Side-chain substitutions in a nanobody against an NADH:ubiquinone oxidoreductase subunit

The target is the NADH:ubiquinone oxidoreductase 30kDa subunit domain-containing protein from unclassified Candidatus Omnitrophota.

Target sequence: MTIDEIIKNISDRFQSKILNINKSSQKRAYLDIYPKDITEIARYIFKDMGFRFNTASGVDDFDALEILYHFSHDRSGIVISLRAMIKDRQDPHIDTITTITRSAWWIERELHELFGIEFNGNSDLRPLLLPDDWPKGVYPMRKDFPQPKRDSRKS

Starting nanobody, numbered sequentially along the chain: QVQLVESGGGSVQAGGSLRLSCAASGSTSSIIAMGWYRQAPGKQRELVAAILRFGTTVYADFVKGRFTISRDNAKNTVYLQMNSLKPEDTAVYYCKAKVVDPDDLTDDPDYWGQGTQVTVSS

The two are predicted to dock like this:
Amino acid sequence: MTIDEIIKNISDRFQSKILNINKSSQKRAYLDIYPKDITEIARYIFKDMGFRFNTASGVDDFDALEILYHFSHDRSGIVISLRAMIKDRQDPHIDTITTITRSAWWIERELHELFGIEFNGNSDLRPLLLPDDWPKGVYPMRKDFPQPKRDSRKS
Amino acid sequence: QVQLVESGGGSVQAGGSLRLSCAASGSTSSIIAMGWYRQAPGKQRELVAAILRFGTTVYADFVKGRFTISRDNAKNTVYLQMNSLKPEDTAVYYCKAKVVDPDDLTDDPDYWGQGTQVTVSS
Repeated sequence: MTIDEIIKNISDRFQSKILNINKSSQKRAYLDIYPKDITEIARYIFKDMGFRFNTASGVDDFDALEILYHFSHDRSGIVISLRAMIKDRQDPHIDTITTITRSAWWIERELHELFGIEFNGNSDLRPLLLPDDWPKGVYPMRKDFPQPKRDSRKS
Repeated sequence: QVQLVESGGGSVQAGGSLRLSCAASGSTSSIIAMGWYRQAPGKQRELVAAILRFGTTVYADFVKGRFTISRDNAKNTVYLQMNSLKPEDTAVYYCKAKVVDPDDLTDDPDYWGQGTQVTVSS
């Protein structure tokens, strides 16, 4: 399959749910979606199109918290990235994809911890990287997070 | 599956510098984060700095630009450059690696080094 065939397949299936398409090369494309559609679209790419889930990454650009979900088609080397833009900075949330692939389990914990994003349907958002005494509500990858409070003891 | 070996500790006078190294071996492709923790006598182990799989760094507040974490992916080695050292920085420094186990999707074990002593005299 070529990248144009893959993009057309996804676009025909989901139509107006694909908000924008950026084909950056013959091997790489970015598809903008609403956060509410993540599970449906990711399931199709993973289950029906047979892509492998590589990883997800977070970005804070002040207008939105973005999650990019990266899927690769191993035979062609093509990578499709779903970009979900979460506009509600006060209550950022998105549906989990751990129901589709358990390989997203620790990645959602990472994004929750670093950005404060709630993953609806993931009940295992326990800490991954930050220490137990890290201030609540302080998310180190957010551009608007307050400075961590200093321990009164010298350190 | 992962072994961590720290080096670079020692004694230094206040205001001095040290560079810690942590070399990882074994199943290193499963490491998603590495970091440095420290424990002074009678105190809890605390985060100093961590580096994530895409190069993002996190620092404890007390670091405030004095320490820099970096990684050499070709060597699977993480470094902690410690400048402007204070007596309060005296501790055993431990390297940690967070690993995702591909055979157990609910398992994300931590691997620790043996620690390296840093002593800062006034």

All structures and binding outcomes here are computational predictions, and none has been measured.

The first step makes I32->V in CDR1 and R53->Y in CDR2, and our calculations indicate that the pair disfavors complex formation. In the parent, the best design so far, binder I32 rests against target W106 and L128. Binder R53 lies on target W106, hydrogen-bonds to T55 and forms a salt bridge with E110. The variant cannot be placed reliably, but losing that charge pair is a plausible cost.

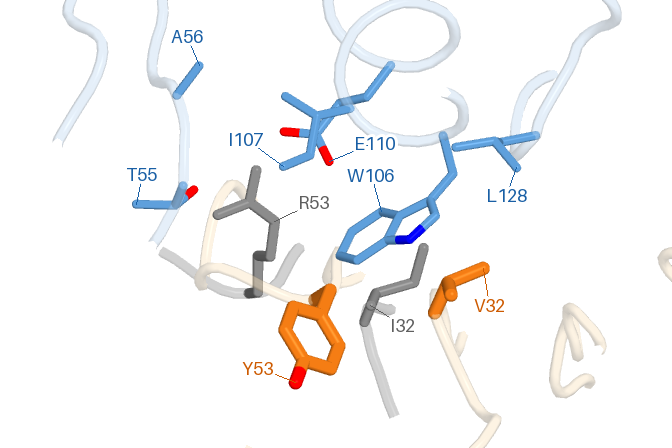
R53->Y and I32->V near target T55, W106, E110 and L128, with old side chains gray, new ones orange and target residues blue. Dashes in these pictures mark polar contacts in a single prediction; the text counts only contacts that most of the models share.

The next step, R53->W with F54->V and D108->F, seems to hurt predicted binding and yields no dependable pose. In the parent, binder F54 touches target T55, and D108 in CDR3 forms salt bridges with target R109 and R126, which phenylalanine cannot do.

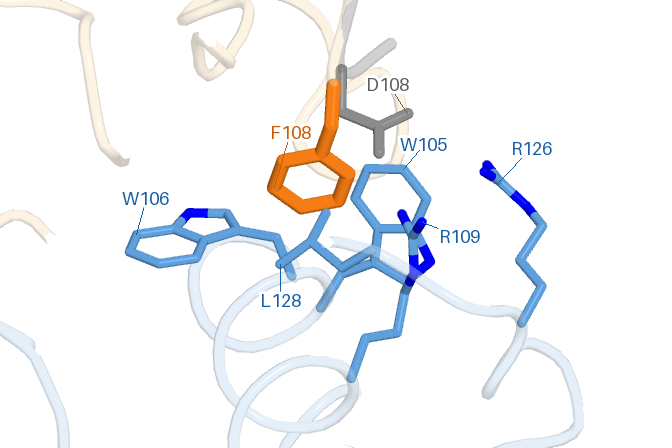
D108->F, overlaid on the parent's pose, near target W105, R109 and R126.

It seems that I32->T and R53->S, placed in the parent, are unfavorable to modelled binding. No clear arrangement emerges. Both side chains are smaller and polar, so they may leave target W106 poorly covered.

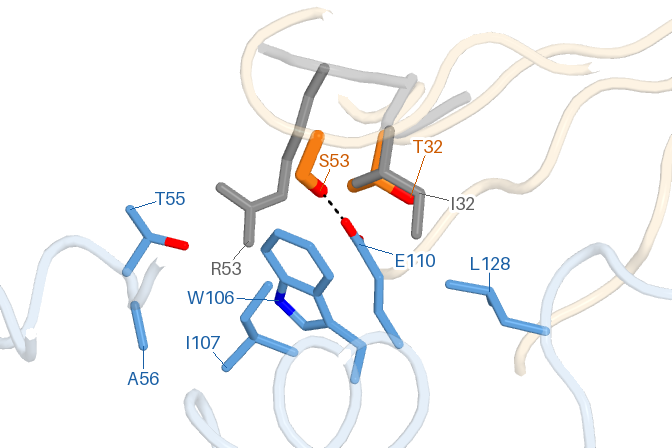
R53->S and I32->T near target W106, E110 and L128.

Our calculations indicate that R53->L, K96->I and T106->W together disfavor the complex. The binder's K96 and T106, both in CDR3, only graze target L129 and R126, respectively. The arginine's salt bridge is the most evident loss, though the variant's position is too uncertain to assign blame.

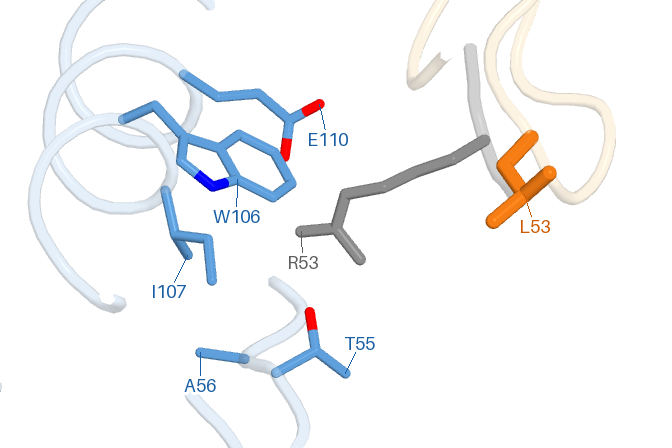
R53->L, overlaid on the parent's pose, near target T55, W106 and E110.

Combining I32->V, K98->E and T106->N seems to weaken predicted binding. Binder K98 in CDR3 lies along target L128 and L129, where a shorter, negatively charged glutamate may fit poorly. There is no trustworthy pose to confirm this.

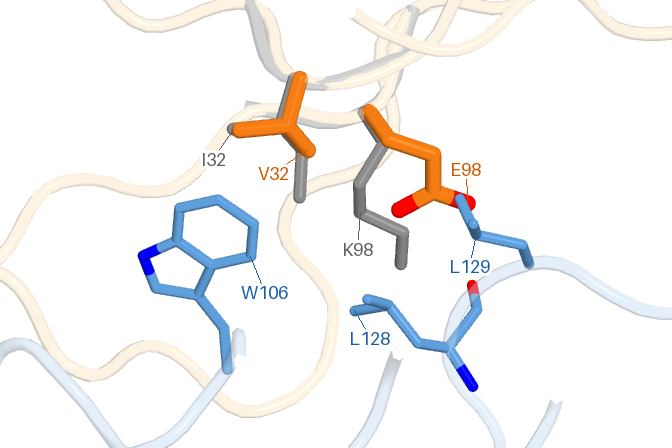
K98->E and I32->V, overlaid on the parent's pose, near target W106, L128 and L129.

It appears that I32->D, L105->V and D108->A are unfavorable to computed binding. They put a charge where the binder met target W106 and L128, shorten the leucine touching target R102, and remove the partner of target R109 and R126. Any of these could explain why the model finds no settled placement.

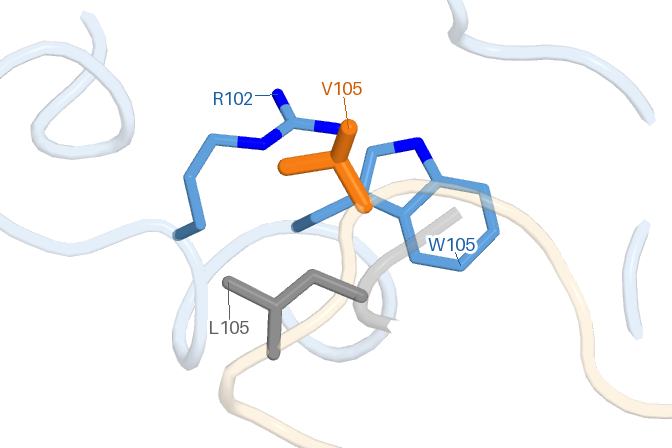
L105->V, overlaid on the parent's pose, near target R102 and W105.

By our calculations, V100->W with L105->E, both in CDR3, disfavors complex formation. The parent's valine contacts target W106 and its leucine contacts target R102. Glutamate could in principle pair with that arginine, while tryptophan may crowd the site, but the geometry is unresolved. The starting design remains the parent.

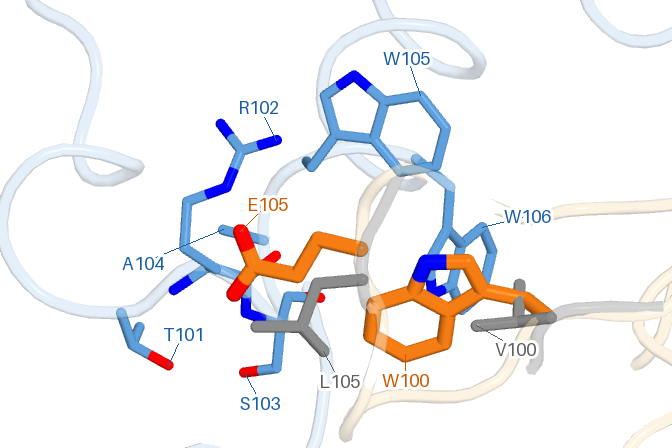
L105->E and V100->W, overlaid on the parent's pose, near target R102, W105 and W106.

The step with L52->Y and T106->Y seems to help predicted binding, and both substitutions are carried forward. In CDR2, the leucine touched target L114 and L129. Binder Y52 keeps those contacts, extends to target E110, E113 and L128, and hydrogen-bonds to E113. A ring tipped with a hydroxyl plausibly suits this patch of leucines edged by glutamates. Binder Y106 meets target D124, and the pose shifts, with binder A50 and K96 now against target L129. Neither tyrosine can be credited alone.

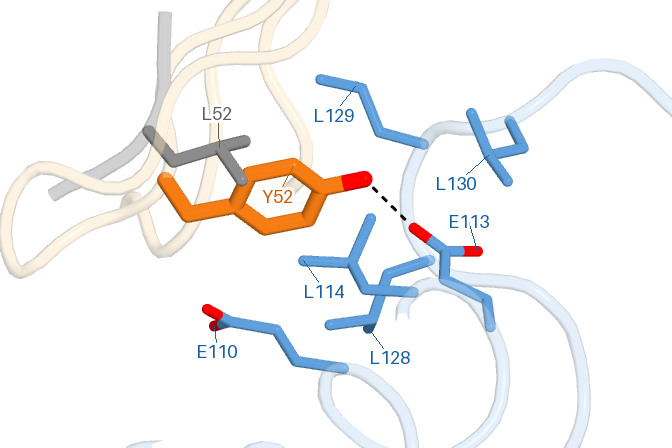
L52->Y near target E110, E113, L114, L128 and L129.

It seems that F54->I, placed in this new parent, is unfavorable to modelled binding. The phenylalanine leans on target T55, whereas the isoleucine sits against target E110. Covering a carboxylate with a side chain that offers no hydrogen bond may be the penalty.

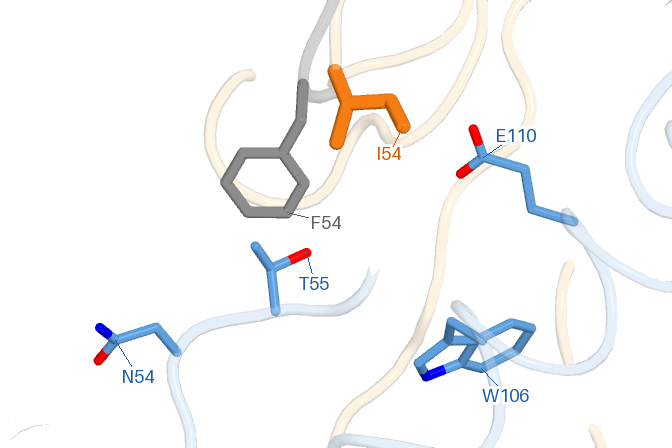
F54->I near target T55 and E110.

Our calculations indicate that Y52->L, R53->N and Y106->T strongly disfavor complex formation. The reversions remove the tyrosines that reached target E113 and D124, and no reliable pose remains. Binder R53 has no steady contact in this parent, but the variant amounts to the starting design without its arginine, which suggests that R53 matters when the tyrosines are absent.

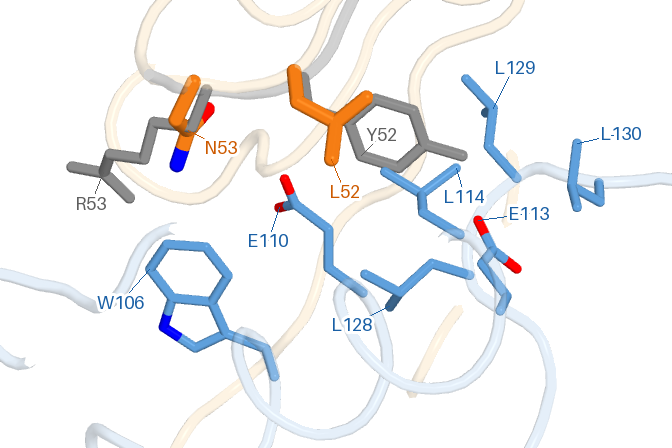
Y52->L and R53->N, overlaid on the parent's pose, near target E110, E113, L114 and L129.

Together, M34->T, F54->S and T56->N seem to improve predicted binding, and the variant becomes the parent. Binder S54 exchanges packing against target T55 for a hydrogen bond to E110. Binder N56 also bonds to target E110 while keeping the threonine's contacts with L114 and M141. Binder position 34 only brushes target L129 before and after. Satisfying the glutamate probably outweighs the loss of a hydrogen bond from binder K98 to the backbone of target L128.

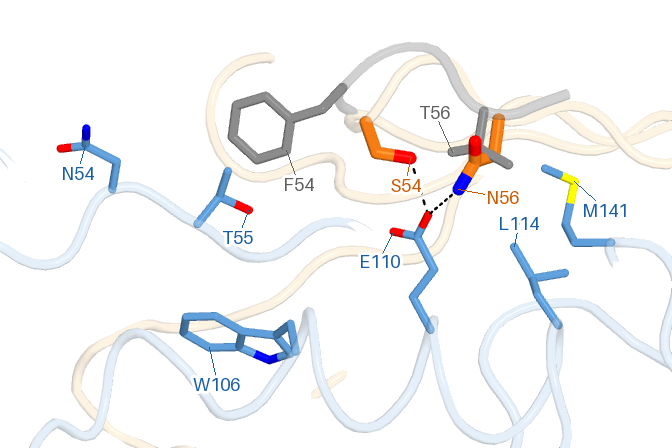
T56->N and F54->S near target T55, E110, L114 and M141.

It appears that S54->V with D103->E is unfavorable to computed binding. The valine touches target T55 and gives up the hydrogen bond to E110, again suggesting that a donor is preferred here. Binder D103 scarcely reached target R102, and its replacement finds no lasting partner. Binder Y106 also loses contact with target D124.

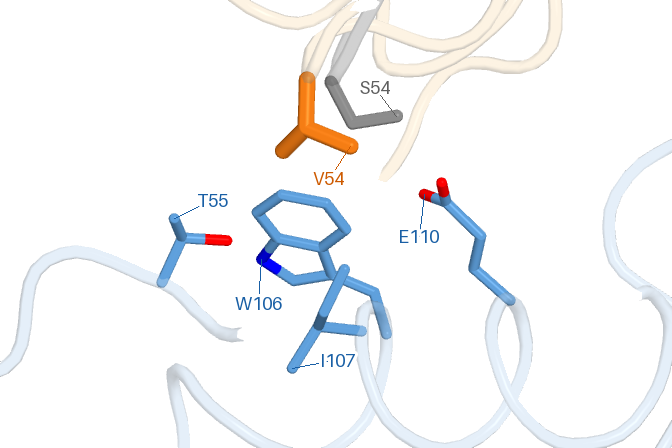
S54->V near target T55 and E110.

By our calculations, A33->V, G35->H and K98->R disfavor the complex by a wide margin. In CDR1 of the parent, A33 sits against target L129 and G35 just reaches it, so larger residues may crowd that leucine. Binder K98 touches target L128 close to the like charge of R109, a repulsion that arginine would not relieve. Without a credible pose, both readings are tentative.

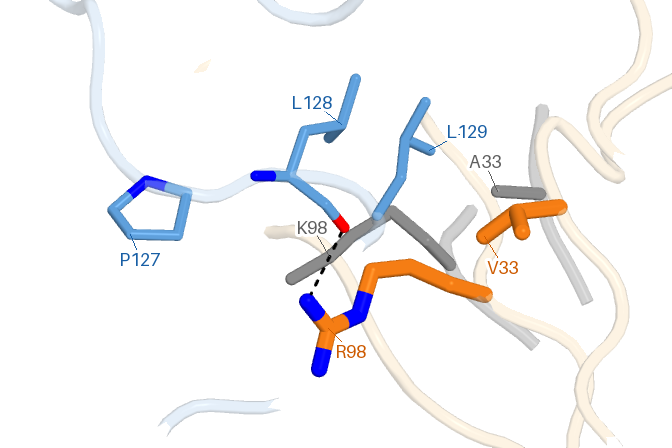
K98->R and A33->V near target P127, L128 and L129.

The pairing of I32->L and V100->M seems to help predicted binding and is kept. Binder L32 touches target W106 and L128, just as isoleucine did, while M100 loses the valine's steady contact with W106. Binder R53 gains contact with that tryptophan and binder L105 loses it. These exchanges do not clearly explain the gain.

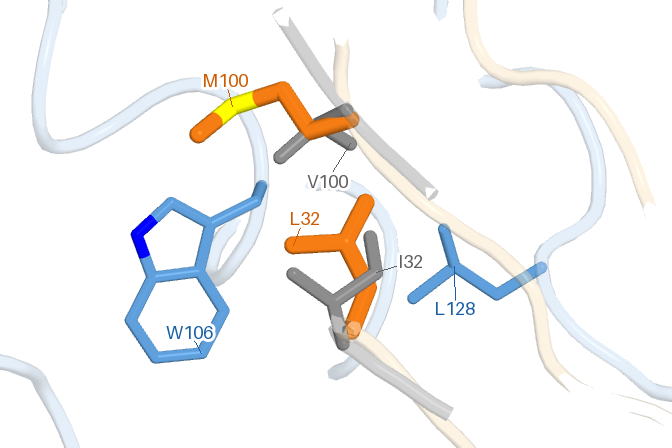
I32->L and V100->M near target W106 and L128.

It seems that Y52->N, R53->W and K96->L, placed in the parent, are highly unfavorable to modelled binding. The model cannot position this variant with confidence. Asparagine is probably too short to reproduce the tyrosine's reach across target E113, L114 and L129, although the other substitutions also replace residues touching target W106 and L129.

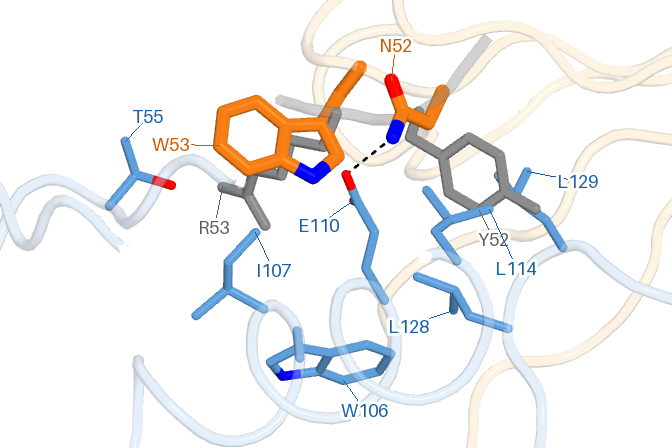
Y52->N and R53->W near target W106, E110, L114 and L129.

Our calculations indicate that L32->W favors complex formation, and it is retained. The binder's tryptophan keeps contact with target W106, trades L128 for I107, and hydrogen-bonds to E110. Binder K98 and M100 now lie against target W106, and binder L105 gains a backbone hydrogen bond to it, while binder R53 loses its contact. This gain belongs to a single substitution, probably because an indole supplies both a broad face and a hydrogen-bond donor.

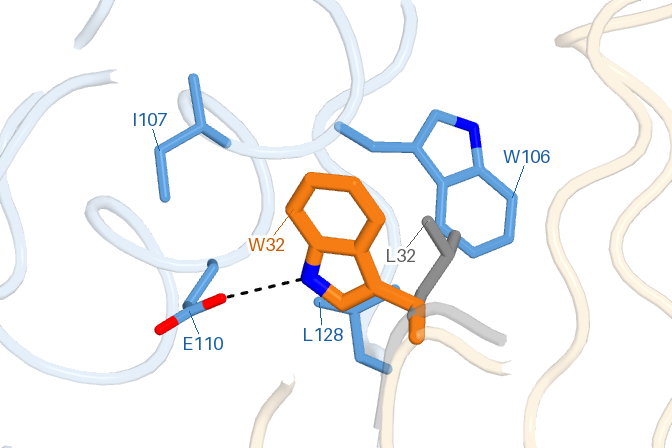
L32->W near target W106, I107, E110 and L128.

The best design overall carries I32->W, M34->T, L52->Y, F54->S, T56->N, V100->M and T106->Y. Its interface is modelled with confidence, and it is predicted to bind far better than the starting nanobody.

Final sequence: QVQLVESGGGSVQAGGSLRLSCAASGSTSSIWATGWYRQAPGKQRELVAAIYRSGNTVYADFVKGRFTISRDNAKNTVYLQMNSLKPEDTAVYYCKAKVMDPDDLYDDPDYWGQGTQVTVSS

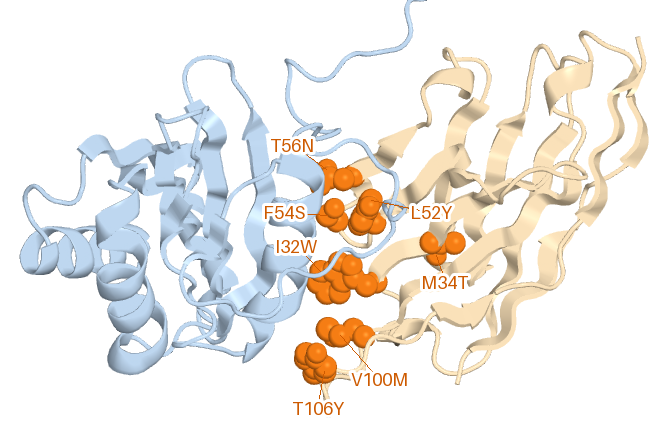
The whole final complex, with the target pale blue, the binder pale orange and side chains that differ from the start as orange spheres.

Against this target, the predictions favor a binder that covers the nonpolar surfaces of W106, L114, L128 and L129 while donating hydrogen bonds to E110 and E113. On the binder, this points to aromatic donors at W32 and Y52 and small polar side chains at S54 and N56. In CDR3, the favored design keeps an acidic D108 opposite target R109 and R126, sets Y106 against target D124, and gathers K98, M100 and L105 around target W106. Apart from W32, these preferences rest largely on combined substitutions.

The predictions argue against small or acidic residues at binder position 32, branched nonpolar ones at 54, added bulk at 33 and 35 beside target L129, and loss of the ring at 52 or the charge at 108. They also favor keeping binder R53, since every variant replacing it fares worse, even though it has no steady contact in the final model.